Side-chain changes in a minibinder against an Abi-like protein

The target was an Abi-like protein from Arcobacteraceae, possibly a single domain of it: MKDEIKSRFISNIRLESYKDFVEYKQNIKHSEEYYILLSIFEISLRNSINHYFQKKISKDWFESNILHTDTQQRINESKNKIKQRKEEITHDKLIAELPFGFWTSLFRKSYSNLFRIKDIKYIFPNMPNKDEKLITRQILDKELNKIRKFRNRIFHYEKIINKKEYKNIKEEIELLLLYFDEEIYLFSKELID

The starting minibinder was: SAARLLLLIAKFGGNWAIRQYRFVVRVNKIEFTPKEEKELRKSLKRLAKKNPEFAEVAKEIFS

Backbone model:
């Protein structure tokens, strides 16, 4: 590709993040690979959390006073978006409207009473038992925030390759799919390969 | 890579890890590079000291 075309249609500022144009092309191709994996993960996480909250809190848990004021505000913002589209506000539409960051933020320290070890096992029913490996809310909060930041880089078309912090990110996401169920991991492999 | 996932699973040394290791190997029909094989053999040998079933897992994968 001519340098004039790179400058006009890609920008020199964007290309400055890369060693060369080969690395730029590799980043685009590598980022494509994550659409399937991340979509399966995000959908599985939100649906599993929803089933947990429907059991633990209520069928209409979005309306519960157990949720902090800032969480209630984010739910109200999603309700307003549904209303602006002139759609009926339903439980299933709220599930679909809430962004990935809403679901990952539920693992923060202020919700520790809702995310004890047995509660986490309900969300991730195939994770190891605590006698083999203790997987805490804090461990999952750190990992989910890493995945959220990684996902945000992909959706902003930013560099993800050759970054030490993301060396094993694919396998870290795949491990969390196994924590849900082996069939969820298998499903991801069938669609990617 | 499937080898990297297996190395993450190998950090768990119990029955869950054995089941997941066998499942992942079965699903992926794995061929390993010489470097990957060396790392996995070392990890499985260490685990076999605590749980002998990992020696059988190594035979299943590399035989």
């Amino acid at each position: 590709m001519k340098d004039e075309i790179k400058s006009r249609f890609i920008s020199n500022i964007r290309l400055e993040s890369y060693k060369d144009f080969v690395e730029y092309k590799q980043n685009i191709k590598h980022s494509e690979e994550y659409y399937i994996l991340l979509s399966i993960f995000e959908i599985s996480l939100r649906n599993s959390i929803n089933h947990y909250f429907q059991k633990k809190i209520s069928k209409d848990w979005f309306e519960s006073n157990i949720l902090h004021t800032d969480t209630q505000q984010r739910i109200n913002e999603s309700k307003n978006k549904i209303k602006q589209r002139k759609e009926e506000i339903t439980h299933d539409k709220l599930i679909a409207e809430l962004p990935f960051g809403f679901w990952t933020s539920l693992f923060r320290k202020s919700y520790s009473n809702l995310f004890r070890i047995k509660d986490i096992k309900y969300i991730f029913p195939n994770m190891p038992n605590k006698d083999e490996k203790l997987i805490t809310r804090q461990i999952l909060d750190k990992e989910l925030n890493k995945i959220r930041k990684f996902r945000n880089r992909i959706f902003h078309y930013e560099k993800i390759i050759n970054k030490k912090e993301y060396k094993n990110i694919k396998e870290e996401i795949e491990l969390l799919l196994l924590y849900f169920d082996e069939e969820i991991y298998l499903f991801s492999k069938e669609l990617i390969d | 890579s499937a080898a990297r996932l297996l190395l993450l699973i190998a950090k768990f040394g119990g029955n869950w890890a054995i089941r997941q290791y066998r499942f992942v190997v079965r699903v992926n029909k794995i061929e390993f590079t010489p470097k990957e094989e060396k790392e996995l053999r070392k990890s499985l040998k260490r685990l076999a000291k605590k749980n002998p079933e990992f020696a059988e897992v190594a035979k299943e994968i590399f035989s």

All binding outcomes and structures described here came from computation, and none was measured.

The first candidate was L5Y. In the binder's first helix, Leu5 lay against target residues Glu171, Glu174, Leu175, Leu178 and Tyr185. Computed binding went down sharply, and the start remained the running best. The variant could not be placed reliably on the target, possibly because tyrosine was too bulky for a site that suited leucine.

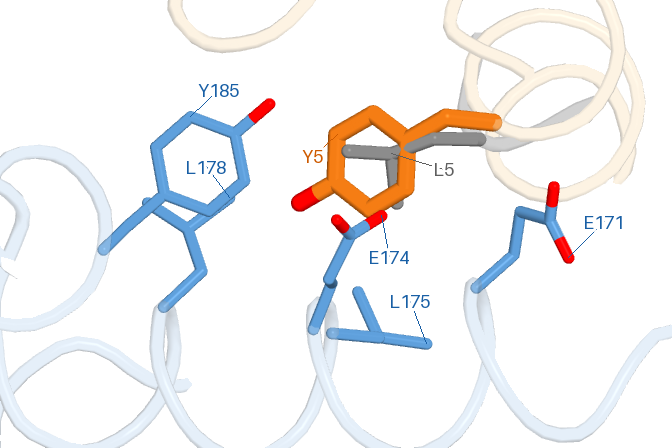
L5Y beside target Glu171, Glu174, Leu175, Leu178 and Tyr185, with the old side chain gray, the new one orange and the target's residues blue. Dashes in these pictures mark polar contacts in a single prediction; the text counts only contacts that most of the models share.

F23D changed a residue in the binder's second helix whose ring rested on target Leu178, Glu182 and Tyr185. This candidate ranked far lower than the start and had no dependable binding geometry. Aspartate probably gave up nonpolar contact while bringing a negative charge close to target Glu182.

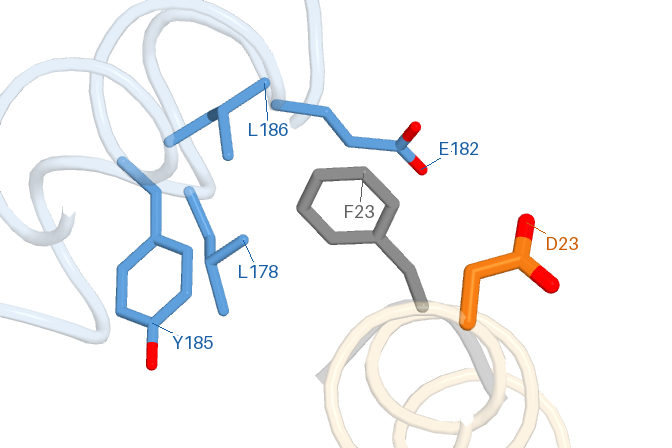
F23D overlaid on the earlier design's pose, with target Leu178, Glu182, Tyr185 and Leu186.

Next came R4Y + I9L + F12Q. Binder Arg4 had hydrogen-bonded to the backbone of target Lys167 and touched Glu171. Binder Ile9 only grazed target Leu175 and Leu178, while binder Phe12 met target Glu132, Lys133 and Leu175. Predicted binding was reduced. The modelled complex was uncertain, and the loss could not be assigned to any one change.

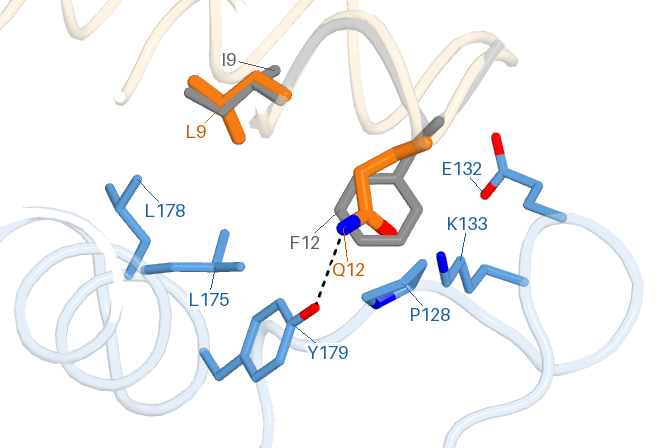
F12Q and I9L near target Pro128, Glu132, Lys133, Leu175, Leu178 and Tyr179.

L5S + A17S + F23H changed binder Leu5 and Phe23, which both touched target Leu178 and Tyr185, along with binder Ala17, whose backbone hydrogen-bonded to target Glu132. The combination was predicted to be strongly deleterious. No reliable pose emerged. Making two nonpolar contact residues more polar was a plausible cause, though their effects were not separated.

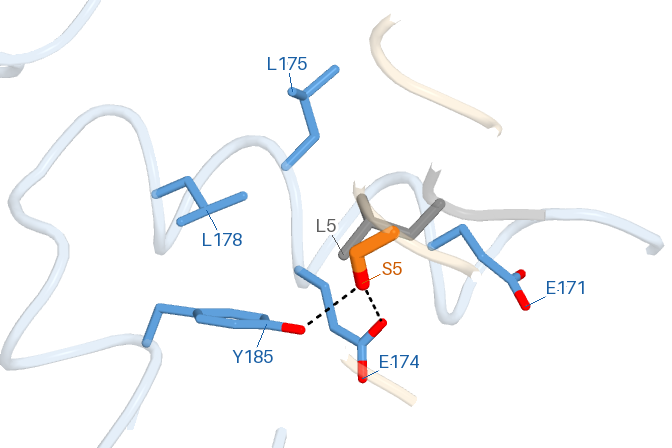
L5S among target Glu171, Glu174, Leu175, Leu178 and Tyr185.

W16L + Q20R + F23K altered the second helix. Binder Trp16 lay against target Met127, Pro128 and Tyr179 and made hydrogen bonds to the Asn126 backbone and, through its own backbone, to Glu132. Binder Gln20 hydrogen-bonded to target Glu182, which binder Phe23 also touched. Computed binding dropped steeply, so the start was kept. The placement was unreliable, but losing two aromatic side chains may have outweighed any attraction between the new positive charges and target Glu182.

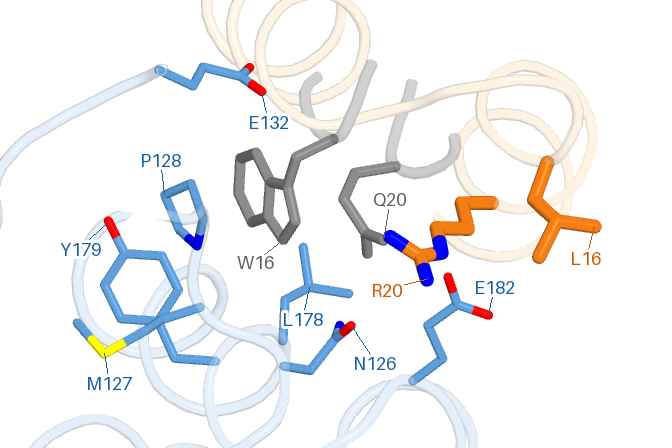
W16L and Q20R overlaid on the earlier design's pose, with target residues including Asn126, Met127, Pro128, Tyr179 and Glu182.

Q20N shortened the binder amide that hydrogen-bonded to target Glu182. It ranked lower than the start. Asparagine only brushed target Asn126, Leu178 and Glu182, suggesting that the bond needed glutamine's reach. Binder Arg4 and Arg19 gained hydrogen bonds to target Asn168 and Asn126, respectively, but Arg4 also came near the like charge of target Lys167, and binder Gly14 and Ala17 lost their backbone bonds to target Glu132.

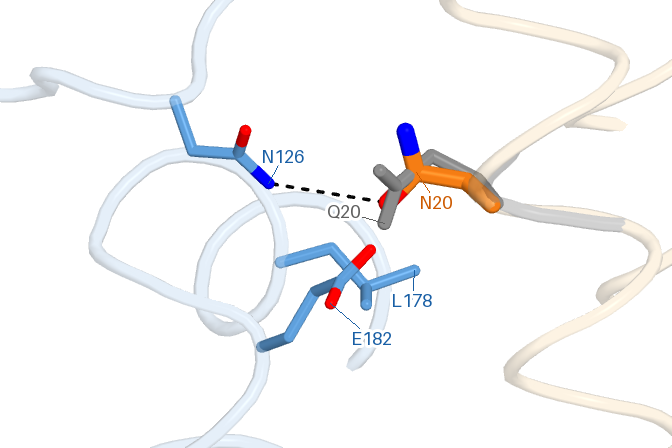
Q20N with target Asn126, Leu178 and Glu182.

F12H replaced the binder ring that touched target Glu132, Lys133 and Leu175. Predicted binding improved, and this candidate became the running best. His12 sat against target Pro128, Lys133 and Leu175 and hydrogen-bonded to Tyr179. Binder Ile9 also settled onto target Leu178, although binder Gly14 and Ala17 lost their backbone bonds to target Glu132. Histidine probably suited this partly polar site because it kept a flat ring while offering a partner for the tyrosine hydroxyl.

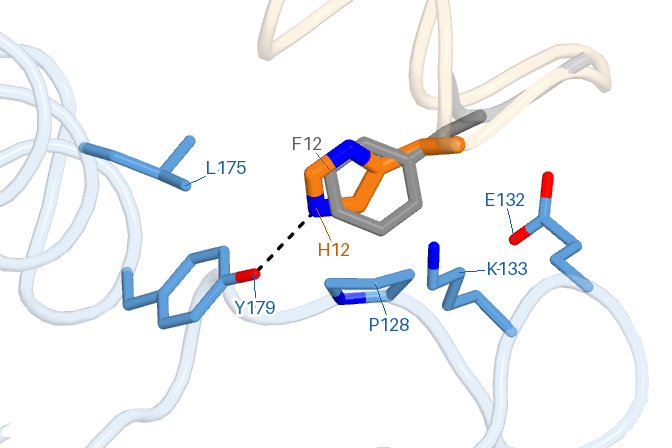
F12H with target Pro128, Glu132, Lys133, Leu175 and Tyr179.

With F12H carried forward, V24G removed a second-helix side chain that rested on target Tyr185. Computed binding went down a long way. Glycine made no lasting contact with the target, though binder Phe23 now reached target Leu186. Both the lost packing and glycine's tendency to destabilize helices could have contributed.

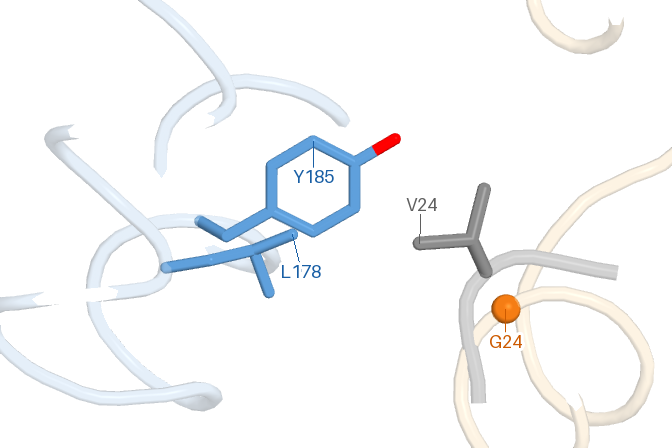
V24G beside target Leu178 and Tyr185.

L5V shortened the binder leucine that spanned target Glu171, Glu174, Leu175, Leu178 and Tyr185. It ranked far lower than the running best. Valine reached only target Glu171. Binder Arg4 also lost its packing against target Lys167, and binder Asn28 its hydrogen bond to target Lys189. Being nonpolar was apparently not enough here without leucine's length and shape.

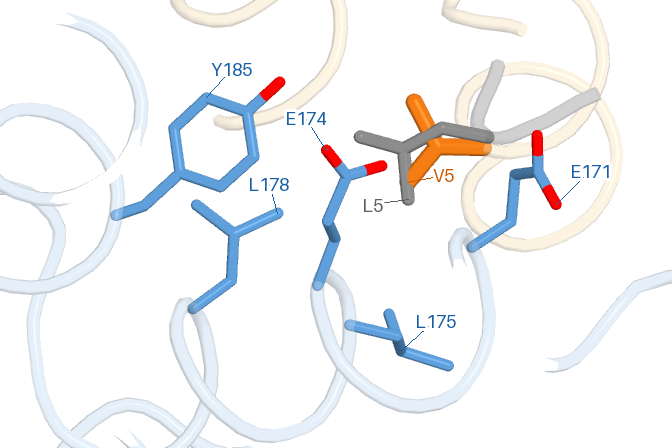
L5V with target Glu171, Glu174, Leu175, Leu178 and Tyr185.

F23D was then tried on the His12 design, replacing the ring that covered target Leu178, Glu182 and Tyr185. Predicted binding was greatly reduced, with no trustworthy pose. As before, a small acid seemed a poor match for nonpolar surface bordered by a glutamate.

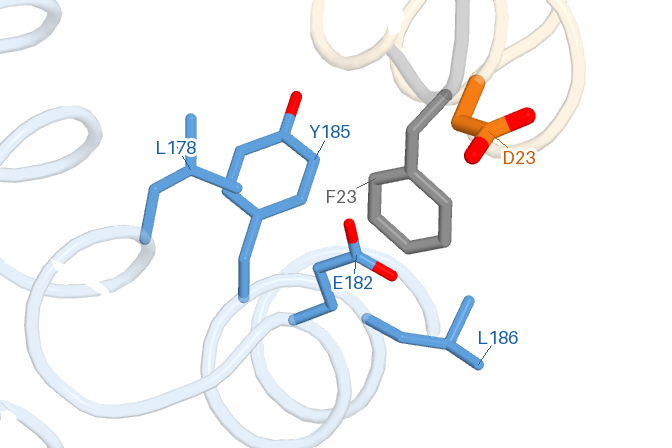
F23D superimposed on the earlier design's pose, near target Leu178, Glu182, Tyr185 and Leu186.

In L5R + L8Q + Q20D, the binder residues replaced were Leu5, on the target patch around Leu175, Leu8, against target Glu171 and Glu172, and Gln20, bonded to target Glu182. The set was predicted to be highly deleterious, and its position on the target was unresolved. Burying arginine or placing aspartate near target Glu182 could each have been costly.

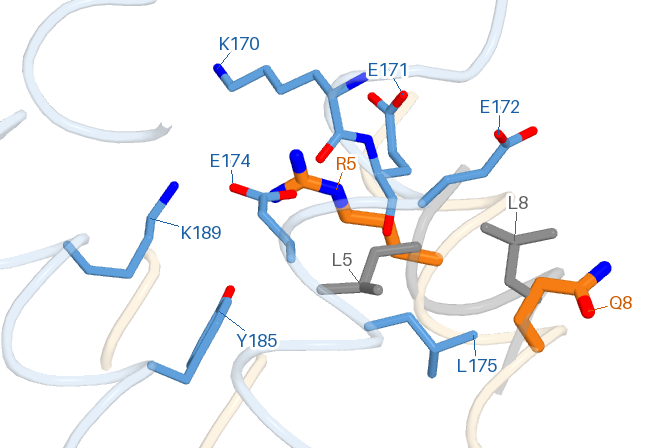
L5R and L8Q overlaid on the earlier design's pose, with target residues including Glu171, Glu172, Glu174, Leu175 and Tyr185.

L8K put a positive charge where binder Leu8 touched target Glu171 and Glu172. Predicted binding was essentially unchanged, and the change was not kept. Lys8 lay against target Glu171 without forming a salt bridge, which may explain why the opposite charges brought no clear gain.

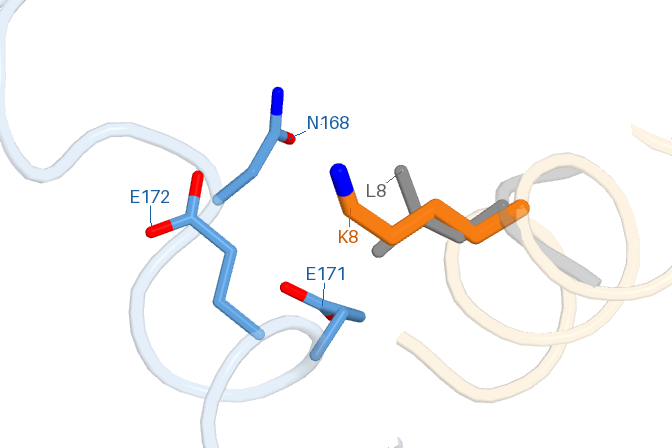
L8K near target Asn168, Glu171 and Glu172.

R4K exchanged the binder arginine that touched target Lys167 and Glu171 and hydrogen-bonded to the Lys167 backbone. The change was predicted to be neutral, so Arg4 stayed. Lysine preserved the hydrogen bond and the contact with target Glu171, suggesting that either long, basic side chain could serve.

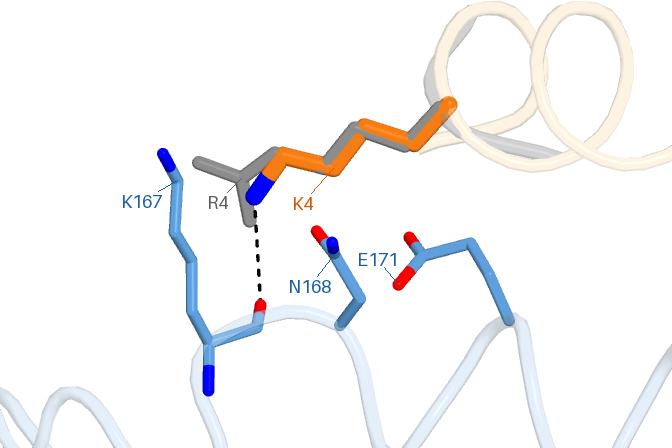
R4K with target Lys167, Asn168 and Glu171.

L8K + R26K + P34K changed binder Leu8, next to target Glu171 and Glu172, together with binder Arg26 and Pro34, in the second and third helices, neither of which consistently touched the target. It ranked about level with the running best and was not carried forward. Lys8 touched target Glu171, while the other new lysines stayed off the interface. Nearby gains and losses may have cancelled, as when target Leu178 picked up binder Val24 and lost binder Phe23.

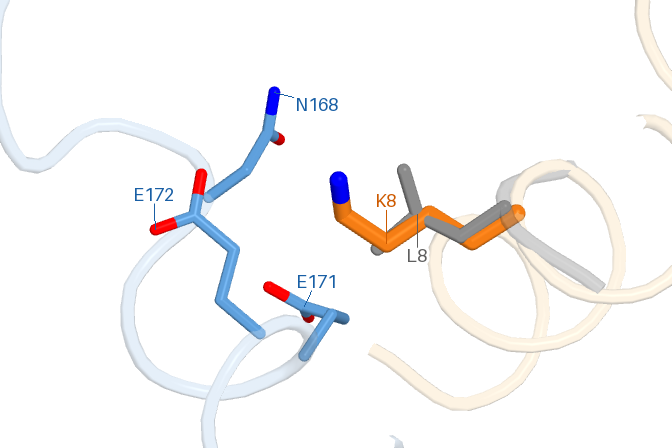
L8K beside target Asn168, Glu171 and Glu172.

L8K + Y21L + E53K combined the same change beside target Glu171 and Glu172 with changes to binder Tyr21 and Glu53, in the second and fourth helices, both without steady target contacts. Computed binding went up substantially, and all three changes entered the running best. Lys8 touched both target glutamates, while binder Leu21 and Lys53 remained off the interface. Binder Arg4 lost its contacts with target Lys167, and binder Leu5 its contact with target Glu171. These contacts did not explain the gain. Since L8K alone had been neutral, the other changes probably mattered, perhaps through the binder's fold or overall charge, but neither was tested alone.

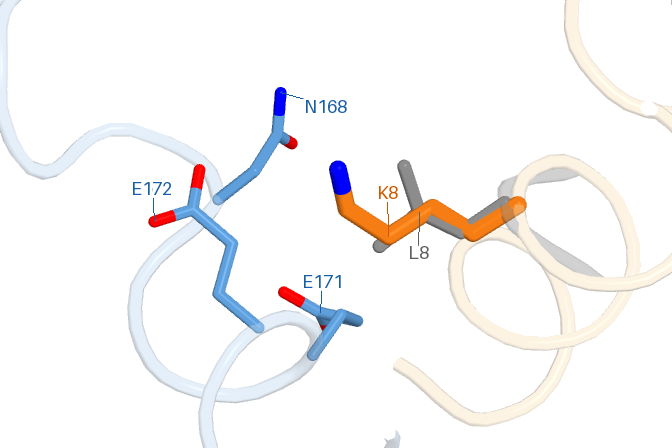
L8K with target Asn168, Glu171 and Glu172.

On this new background, L5Y replaced a leucine touching target Glu174, Leu175, Leu178 and Tyr185. The candidate ranked far lower. Tyr5 met target Glu171, Glu174, Leu175 and Tyr185 and hydrogen-bonded to the Glu174 backbone, but it no longer packed against Leu178. Binder Asn28 also lost its bond to target Lys189. Despite some added contacts elsewhere, the larger ring probably fitted the site less well.

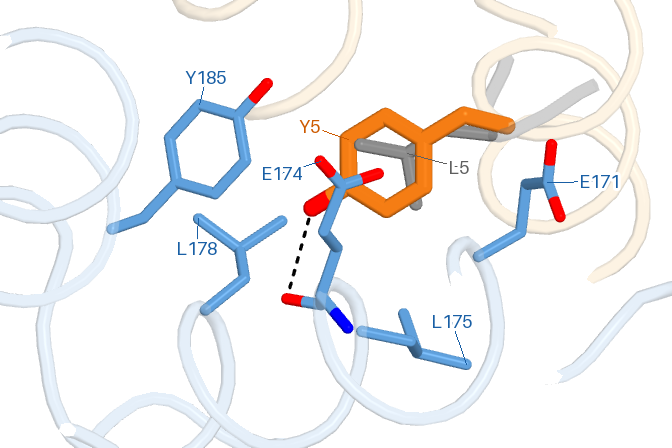
L5Y among target Glu171, Glu174, Leu175, Leu178 and Tyr185.

K8M + K11R + F23W changed binder Lys8, against target Glu171 and Glu172, binder Lys11, which grazed target Lys133, and binder Phe23, on target Leu178, Glu182 and Tyr185. Predicted binding was reduced. Met8 touched target Asn168 and Glu171, and binder Arg11 stayed marginal. Binder Trp23 met target Glu182 and Leu186 but not Leu178 or Tyr185. That shift may have hurt, although the lost charge at position 8 could also have mattered.

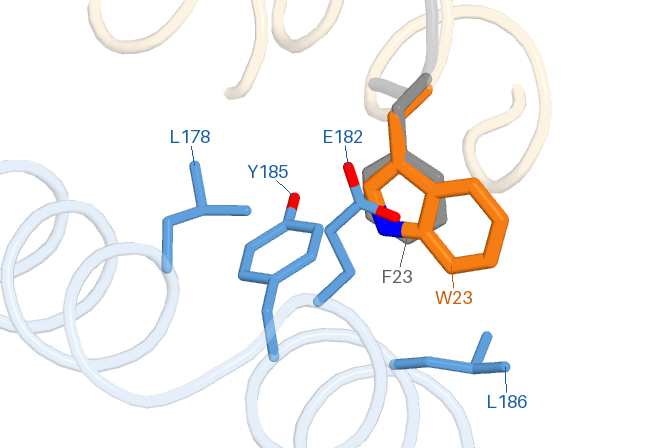
F23W with target Leu178, Glu182, Tyr185 and Leu186.

N28Q lengthened a binder loop residue that hydrogen-bonded to target Tyr185 and Lys189. Computed binding went down. Glutamine kept the bond to Tyr185 but merely rested against Lys189, so the shorter amide seemed better placed to bond with both.

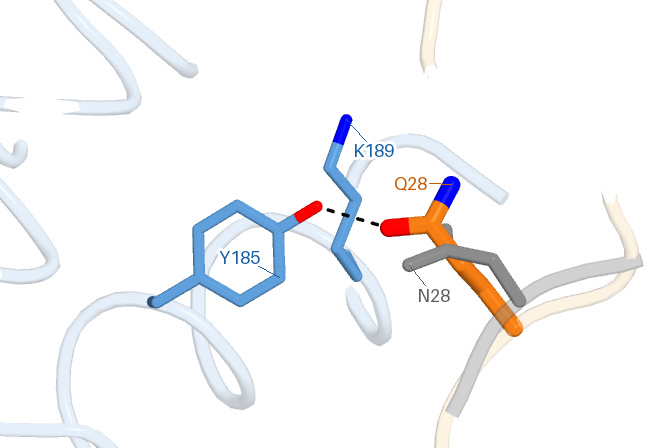
N28Q beside target Tyr185 and Lys189.

The best design overall carried L8K + F12H + Y21L + E53K, ranked far higher than the start and had a confidently predicted interface. Its sequence was: SAARLLLKIAKHGGNWAIRQLRFVVRVNKIEFTPKEEKELRKSLKRLAKKNPKFAEVAKEIFS

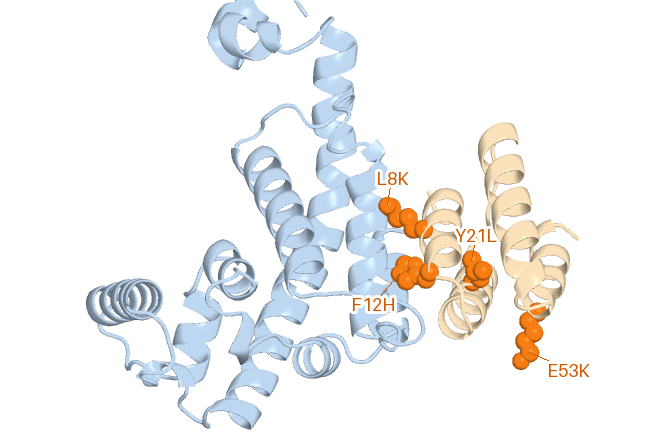
The whole final complex, with the target pale blue, the binder pale orange and side chains that differ from the start as orange spheres.

For this target, the predictions favored closely fitting nonpolar side chains over its Leu175, Leu178 and Tyr185 patch, chiefly binder Leu5 and Phe23. Binder Val24 was also preferred to glycine, though it made no steady contact in the final design. Around that patch, they favored hydrogen-bonding groups of suitable reach: binder His12 for target Tyr179, binder Gln20 for target Glu182, and binder Asn28 for target Tyr185 and Lys189. Binder Trp16 covered the target loop at Met127 and Pro128, but was never changed alone.

Near target Glu171, binder position 4 accepted arginine or lysine, and position 8 leucine or lysine. Predicted binding rose with Lys8 only when Leu21 and Lys53 accompanied it, which argued for keeping those binder residues together. The predictions disfavored tyrosine or valine at position 5, aspartate at 23, glycine at 24, a shorter amide at 20 and a longer one at 28, as well as every combination that put polar or charged side chains at 5 or 23.